Client: The target is a DUF4279 domain-containing protein from Gimesia chilikensis. The site spans several strands and their neighbouring loops, and the binder is a nanobody.

Target sequence: MAYFVSRADEAPLDPDRVESILSAGQSIVQWELVSTVPDLQGTCEFRSRMDQIAEVRVFTALISFEGDEDAILEFALWFQSQYDLPLVFGHPAAPAEIELTSIQTVEDLQSAMEDEWG

Starting nanobody: QVQLVESGGGLVQAGGSLRLSCAASGFTSSIFRSHWYRQAPGKEREWVAAIRFSDGRTHYADSVKGRFTISRDNAKNTVYLQMNSLKPEDTAVYYCNVISAENGEHFSQYWGQGTQVTVSA

Predicted starting complex, target first:
Amino acid sequence: MAYFVSRADEAPLDPDRVESILSAGQSIVQWELVSTVPDLQGTCEFRSRMDQIAEVRVFTALISFEGDEDAILEFALWFQSQYDLPLVFGHPAAPAEIELTSIQTVEDLQSAMEDEWG
Amino acid sequence: QVQLVESGGGLVQAGGSLRLSCAASGFTSSIFRSHWYRQAPGKEREWVAAIRFSDGRTHYADSVKGRFTISRDNAKNTVYLQMNSLKPEDTAVYYCNVISAENGEHFSQYWGQGTQVTVSA
């Protein structure tokens, strides 16, 4: 599933801000800058509270994921809590993006996904 | 193979207009979003505008809002940037960026080689 996080205003993420957040995050494992793949700025793993793994890939305009869905949702909410500007959670096939600023729990995000994506 | 071909750049006097095009070909998946960026000599690359291909929703940097319009033609897989009321500060190489969700598993981004826009006083 090609889930992503991006800014609600669709401007690019600030790369220095992203690096600062991901290099300091306690649930982040092995943040690495990547110079060998075009437009890929870095990668890490996110470890959820239930010890599930999301692989995180940072591009200029969005963050993409692979791995456990619950870990992905937990990362998205945590990252919004660290990033000062409104973010959205989405999927290319979904009819709408979900604004993260008003969502507090993974369960709330799952409910919003069901409501907006069906 | 994916190819992005930008065109429409050139020399124009301040107050004038230009229309940039970015023709995208070789995609096996749908274009998701497209962006224009620009880079002036000695400056960092700056985001200019974004468009979502499915519904045409647009967003702009404050520096160009009201003067530039991004649009797309789904049938031609082409993105446009209409630039009006051009200022010398708009002088830059303009780059097209396309994001697709390849094979339904990963996002991929592609860049054109850029087209020069020069705005004389």

Consultant: Nothing here is measured in a lab; the structures and the effect of each substitution are all computed. Numbering is sequential along each chain, with no antibody scheme.

Client: The first round pairs Phe32Leu with Arg33Phe in CDR1. Binder Phe32 rests against target Phe4 and Pro92. Binder Arg33 touches target Phe4, hydrogen-bonds to Ser6 and forms salt bridges with Glu10 and Glu97. Should I prioritize this pair?

Consultant: No, predicted binding falls sharply, and the nanobody cannot be placed reliably. This round alone cannot apportion the blame. The starting design stays.

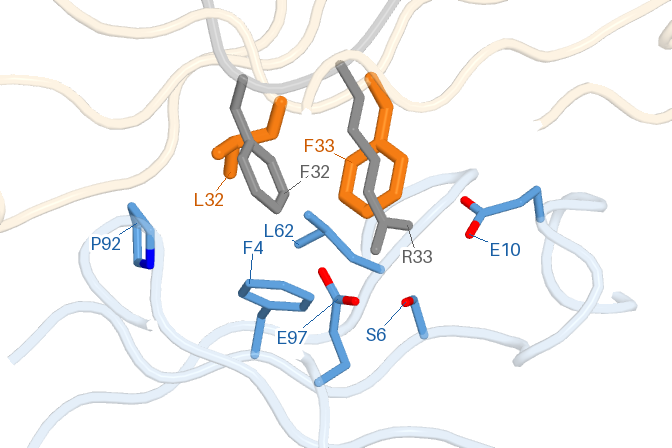
Phe32Leu and Arg33Phe near target Phe4, Glu10, Pro92 and Glu97, with old side chains gray, new ones orange and target residues blue. These views use one predicted model apiece and draw its polar contacts as dashes; the text follows the consensus of the predictions, so the two can differ.

Client: In CDR3, Gly104 only grazes target Met1 and Ala2. Is Gly104Leu a gain or a loss?

Consultant: A predicted gain, making this the best design so far. The leucine lies against target Pro92, and its backbone hydrogen-bonds to that of Ala2. Either contact may help steady the loop.

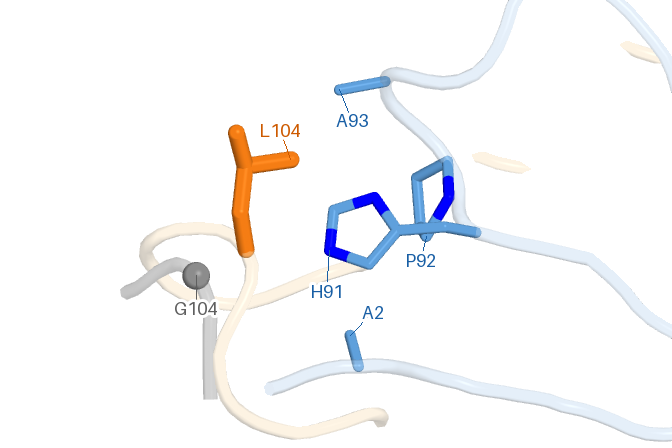
Gly104Leu near target Ala2 and Pro92.

Client: With Leu104 carried forward, CDR3's Phe107 nestles among target Ala2, Phe4, Phe59, Leu62, Ser64 and Pro92. Would Phe107Leu compromise the hold?

Consultant: Yes, severely, by prediction. Leucine misses target Phe59 and Ser64, and the backbone bond to Ala2 shifts from binder Leu104 to Glu105. The smaller side chain probably underfills this largely hydrophobic pocket.

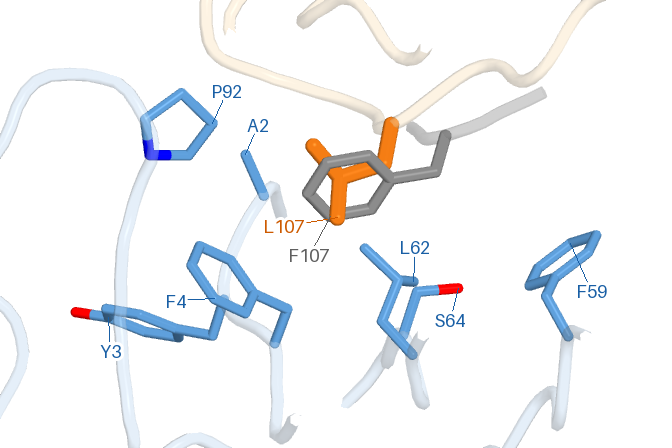
Phe107Leu near target Phe4, Phe59, Leu62 and Ser64.

Client: Arg33Phe alone removes the arginine's links to target Ser6, Glu10 and Glu97. Does binding go down?

Consultant: No, it is expected to stay about level, and Arg33 is kept. The ring leans on target Glu10 and Leu62, while binder His35 reaches target Pro12. New packing may offset the lost polar bonds, which casts suspicion on Phe32Leu in the first round.

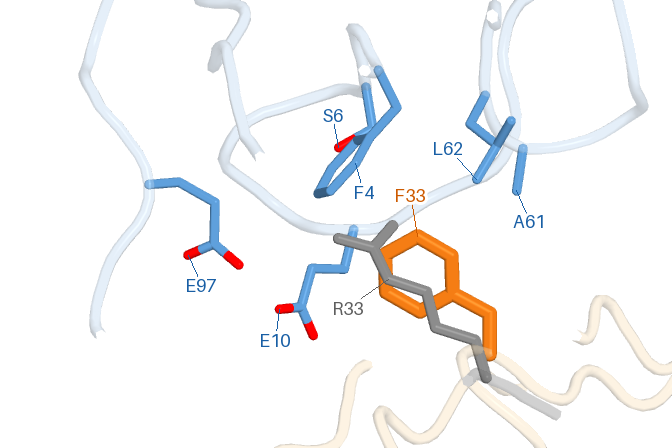
Arg33Phe near target Ser6, Glu10, Leu62 and Glu97.

Client: Is binding enhanced by Phe107Ile, replacing the ring in the pocket around target Phe4 and Leu62?

Consultant: No, predicted binding is diminished. Like leucine, isoleucine loses target Phe59 and Ser64, again suggesting too little reach. The contacts do not explain why it costs less.

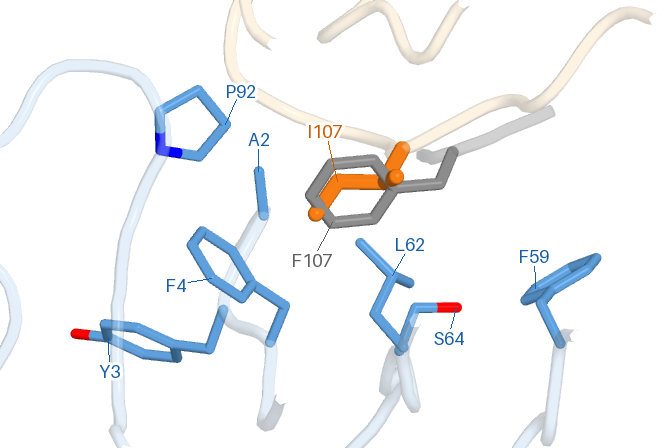
Phe107Ile near target Phe4, Phe59, Leu62 and Ser64.

Client: Gln109 in CDR3 touches target Phe59. Should I prioritize Gln109Glu?

Consultant: Yes, modelled binding rises, and Glu109 joins Leu104 in the best design so far. It keeps target Phe59, adds Asp39, and hydrogen-bonds to Thr60's side chain and backbone. A carboxylate is a strong acceptor, which probably suits those donors despite the acidic neighbour. Binder His35 also gains a bond to target Glu10's backbone.

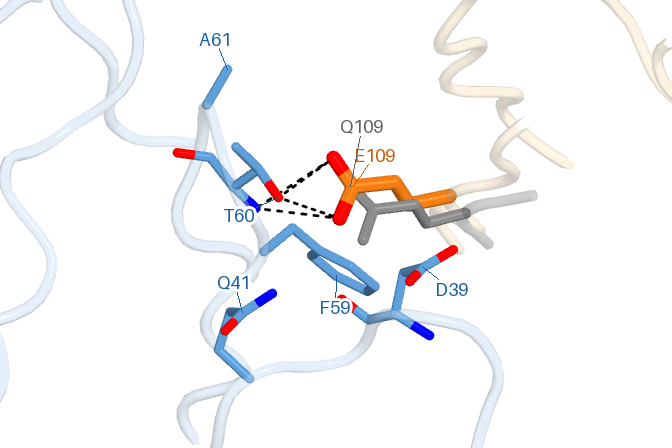
Gln109Glu near target Asp39, Phe59 and Thr60.

Client: Ser34 in CDR1 has no lasting contact with the target. Is Ser34Ala a gain or a loss?

Consultant: A wash, as computed. Alanine makes no steady contact either, so presumably the interface hardly changes. Serine stays.

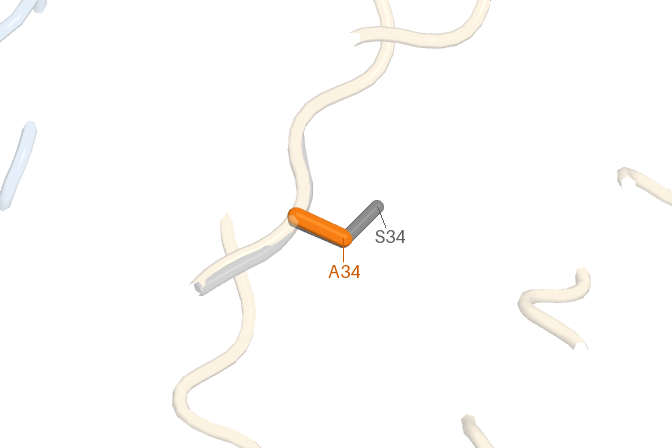
Ser34Ala, with no target residue close enough to draw.

Client: Arg57 in CDR2 forms salt bridges with target Glu10 and Glu97. Would Arg57Tyr compromise the hold?

Consultant: Yes, the predicted hold weakens. Tyrosine rests against target Glu10 but replaces neither bridge. This acidic patch seems to prefer a positive charge here.

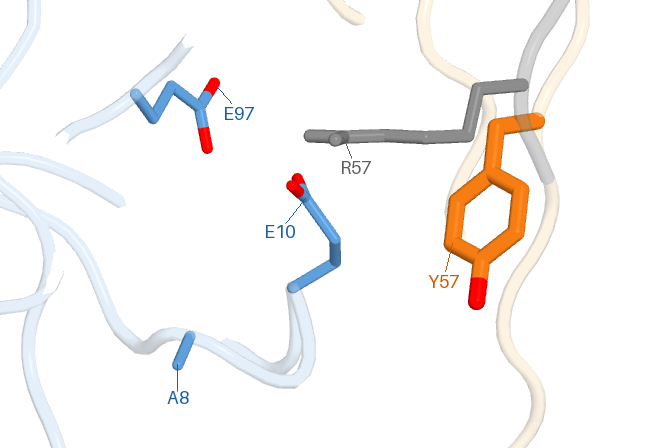
Arg57Tyr near target Ala8, Glu10 and Glu97.

Client: Ile51 in CDR2 just brushes target Glu10. Does binding drop after Ile51Val?

Consultant: No, it stays about level in the prediction. Valine is equally peripheral, which may be why losing one carbon matters little. Isoleucine is retained.

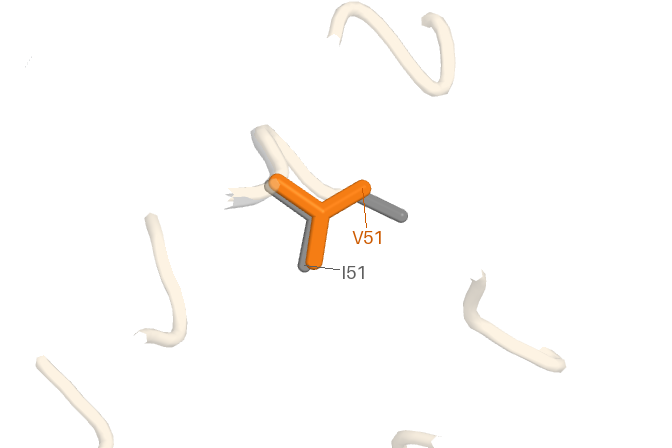
Ile51Val, with no target residue near enough to show.

Client: Is binding enhanced by Phe107Trp, enlarging the ring that meets target Phe4, Phe59 and Leu62?

Consultant: No, computed binding is greatly diminished. Tryptophan keeps the pocket contacts and adds a hydrogen bond to target Ala2's backbone, but binder Phe32 loses target Leu62, and binder His106 loses its bond to target Glu66. The extra bulk may displace its neighbours.

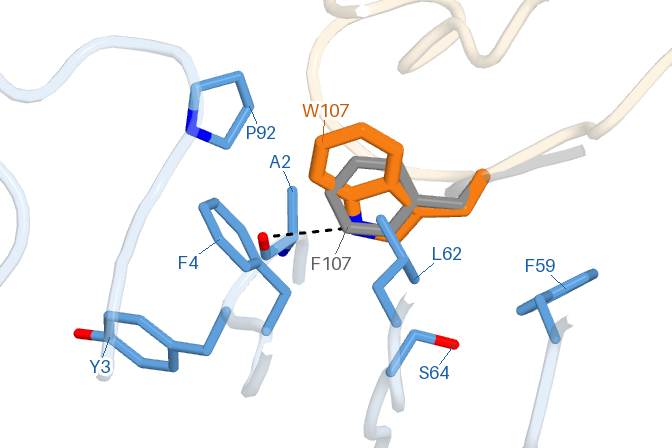
Phe107Trp near target Ala2, Phe4, Phe59 and Leu62.

Client: This round combines His35Asn in CDR1 with Ile99Ser in CDR3. The histidine bonds to target Glu10's backbone, and the isoleucine sits against target Leu62. Should I prioritize them?

Consultant: No, predicted binding falls steeply. Asparagine makes no steady contact, serine scarcely reaches target Leu62, and binder Arg33 loses its bridge to target Glu10. Both replacements may be too short, though their effects cannot be separated.

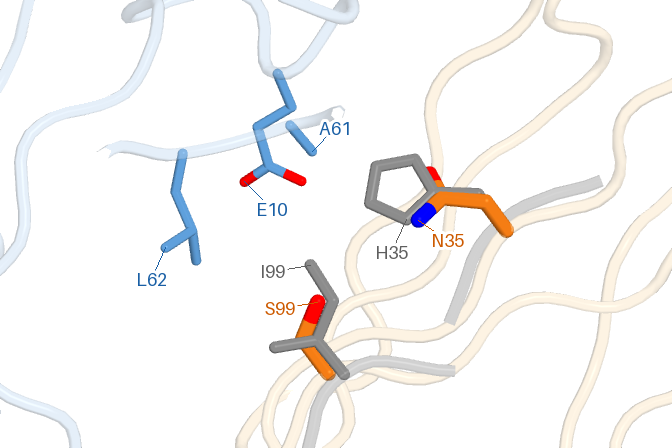
His35Asn and Ile99Ser near target Glu10, Ala61 and Leu62.

Client: Phe107Tyr adds a hydroxyl to the ring beside target Ala2 and Phe4. Gain or loss?

Consultant: A predicted loss. Tyrosine preserves the packing and bonds to target Ala2's backbone, yet binder Arg33 and His35 lose polar links to target Glu10. Accommodating the hydroxyl perhaps shifts the nanobody. Phenylalanine stays.

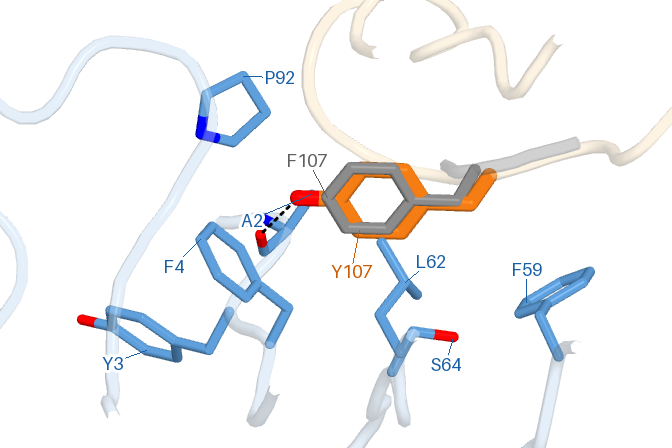
Phe107Tyr near target Ala2, Phe4, Ser64 and Pro92.

Client: Would Arg33His, replacing the arginine that reaches target Phe4, Ser6, Glu10 and Glu97, compromise the hold?

Consultant: Yes, the modelled hold is far weaker. Histidine finds no stable partner. Shorter and mostly uncharged, it apparently supplies neither arginine's salt bridges nor phenylalanine's packing.

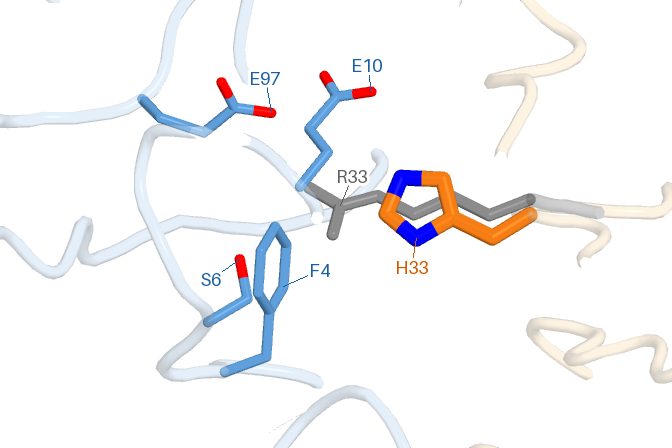
Arg33His near target Phe4, Ser6, Glu10 and Glu97.

Client: Binder Phe32 now touches target Phe4, Leu62 and Pro92, while binder Glu109 bonds to target Thr60. Does binding go down with Phe32Leu plus Glu109Arg?

Consultant: Yes, it is predicted to drop a long way, leaving no trustworthy arrangement to read contacts from. Arginine's side chain cannot accept hydrogen bonds as glutamate's does, but its share of the loss is unknown.

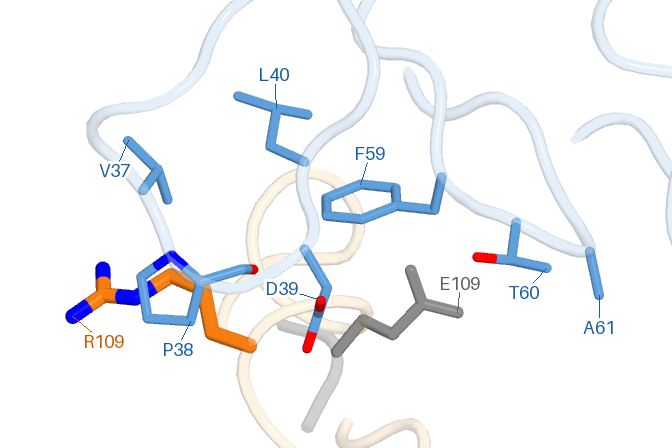
Glu109Arg, laid onto the earlier design's pose, near target Asp39, Phe59 and Thr60.

Client: Is binding enhanced by Phe32Leu alone, in that same spot against target Phe4, Leu62 and Pro92?

Consultant: No, expected binding is much diminished. Leucine retains only target Pro92, and binder Arg57 and His106 lose their links to target Glu97 and Glu66, respectively. The broad ring seems necessary to span this patch, and its removal could account for much of the loss in both paired rounds.

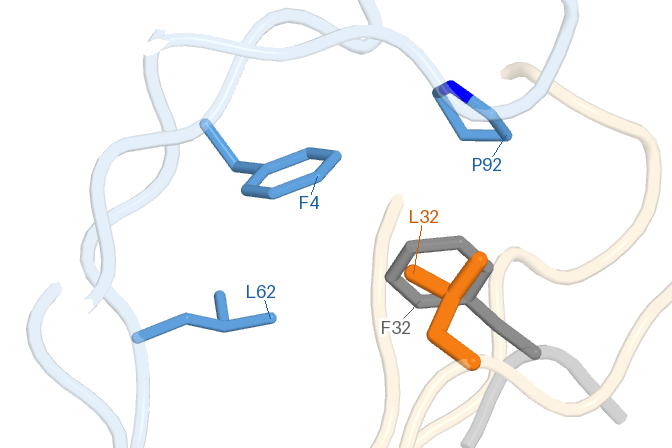
Phe32Leu near target Phe4, Leu62 and Pro92.

Client: His59 in CDR2 lies along target Asp9 and Glu10. Should I prioritize His59Met?

Consultant: No, predicted binding falls. Methionine touches the same residues, but binder His35 loses its bond to target Glu10, and binder Arg57 its bridge to target Glu97. A polar ring may support this network better than a greasy, flexible chain.

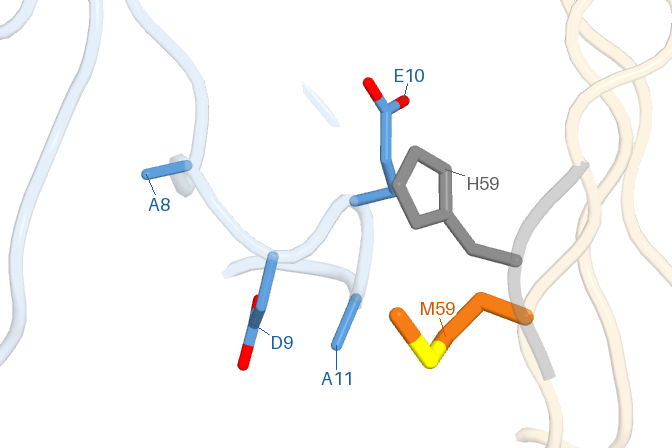
His59Met near target Asp9 and Glu10.

Client: Is Arg33Tyr a gain or a loss, where the arginine bridges target Glu10 and Glu97?

Consultant: A loss, as modelled. Tyrosine touches only target Leu62, lacking phenylalanine's contact with Glu10, so it may compensate less. The comparison is imperfect because Arg33Phe belongs to a design without Glu109.

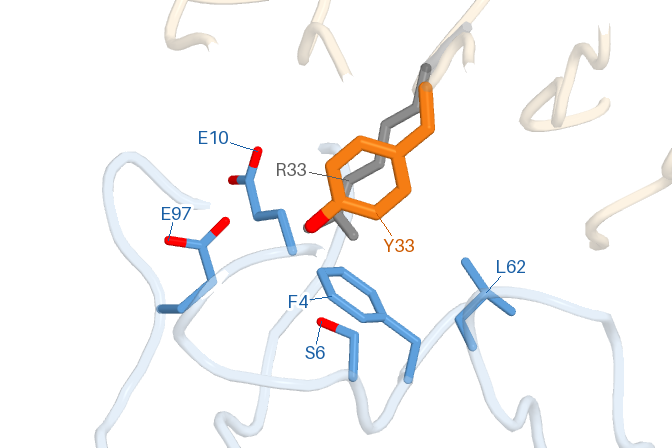
Arg33Tyr near target Glu10, Leu62 and Glu97.

Client: In CDR2, Arg52 forms a salt bridge with target Glu97, while Phe53 has no consistent contact. Would Arg52Thr with Phe53Trp compromise the hold?

Consultant: Unlikely; the predicted hold tightens, and both enter the best design so far. Threonine hydrogen-bonds to target Glu10, while tryptophan has no regular partner. With binder Arg33 and Arg57 already serving this acidic patch, another arginine may be dispensable, but neither substitution can be credited alone.

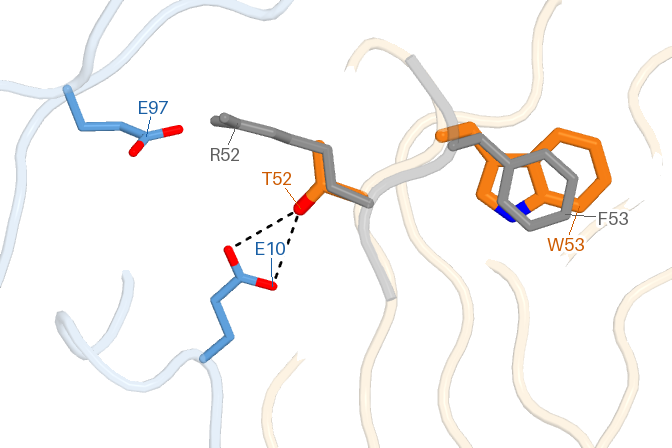
Arg52Thr and Phe53Trp near target Glu10 and Glu97.

Client: Binder Leu104 shares a backbone hydrogen bond with target Ala2. Does binding go down with the reversion Leu104Gly?

Consultant: No, computed binding stays about level, and glycine makes the same bond. Leucine's side chain appears unnecessary in this setting, although it is kept. The contacts do not settle why its earlier advantage fades.

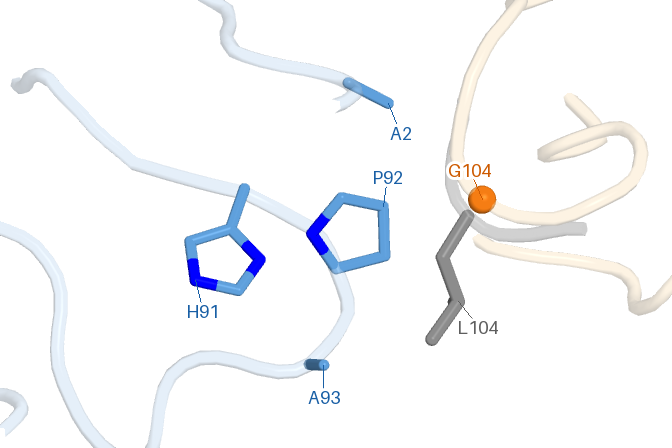
Leu104Gly near target Ala2 and Pro92.

Client: Which design is best overall?

Consultant: The one carrying Arg52Thr, Phe53Trp, Gly104Leu and Gln109Glu. Its predicted binding is far better than the starting design's, and its interface is modelled with confidence.

Final nanobody: QVQLVESGGGLVQAGGSLRLSCAASGFTSSIFRSHWYRQAPGKEREWVAAITWSDGRTHYADSVKGRFTISRDNAKNTVYLQMNSLKPEDTAVYYCNVISAENLEHFSEYWGQGTQVTVSA

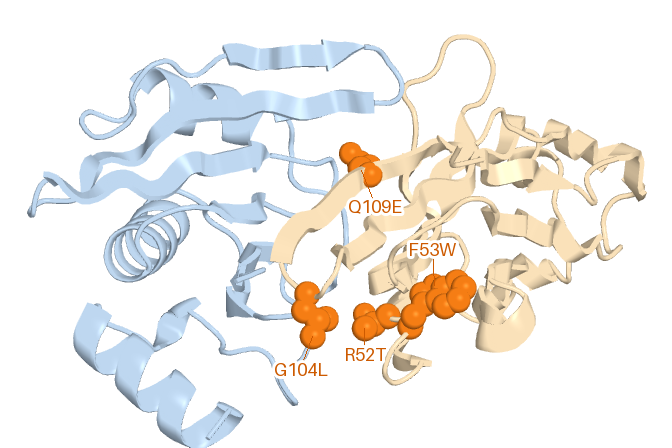
The whole final complex, with the target pale blue, the binder pale orange and side chains that differ from the start as orange spheres.

Client: What does this target want from a binder?

Consultant: The predictions favor phenylalanines at binder positions 32 and 107, covering the hydrophobic surface around target Phe4, Leu62 and Pro92. They argue against leucine at either position, and against isoleucine, tyrosine or tryptophan at 107, even when a new hydrogen bond appears.

Around target Asp9, Glu10 and Glu97, they favor a positive and polar set of binder residues: Arg57, His59 and Arg33, with phenylalanine the only tolerated replacement tried at 33. More charge is not always preferred, since Thr52 with Trp53 does better than the original pair.

At target Thr60, they favor a strong hydrogen-bond acceptor, binder Glu109. Binder position 104 can meet target Ala2 through its backbone with either leucine or glycine, and the conservative changes at 34 and 51 make little difference. Finally, they favor leaving binder His35 and Ile99 in place over shortening both together.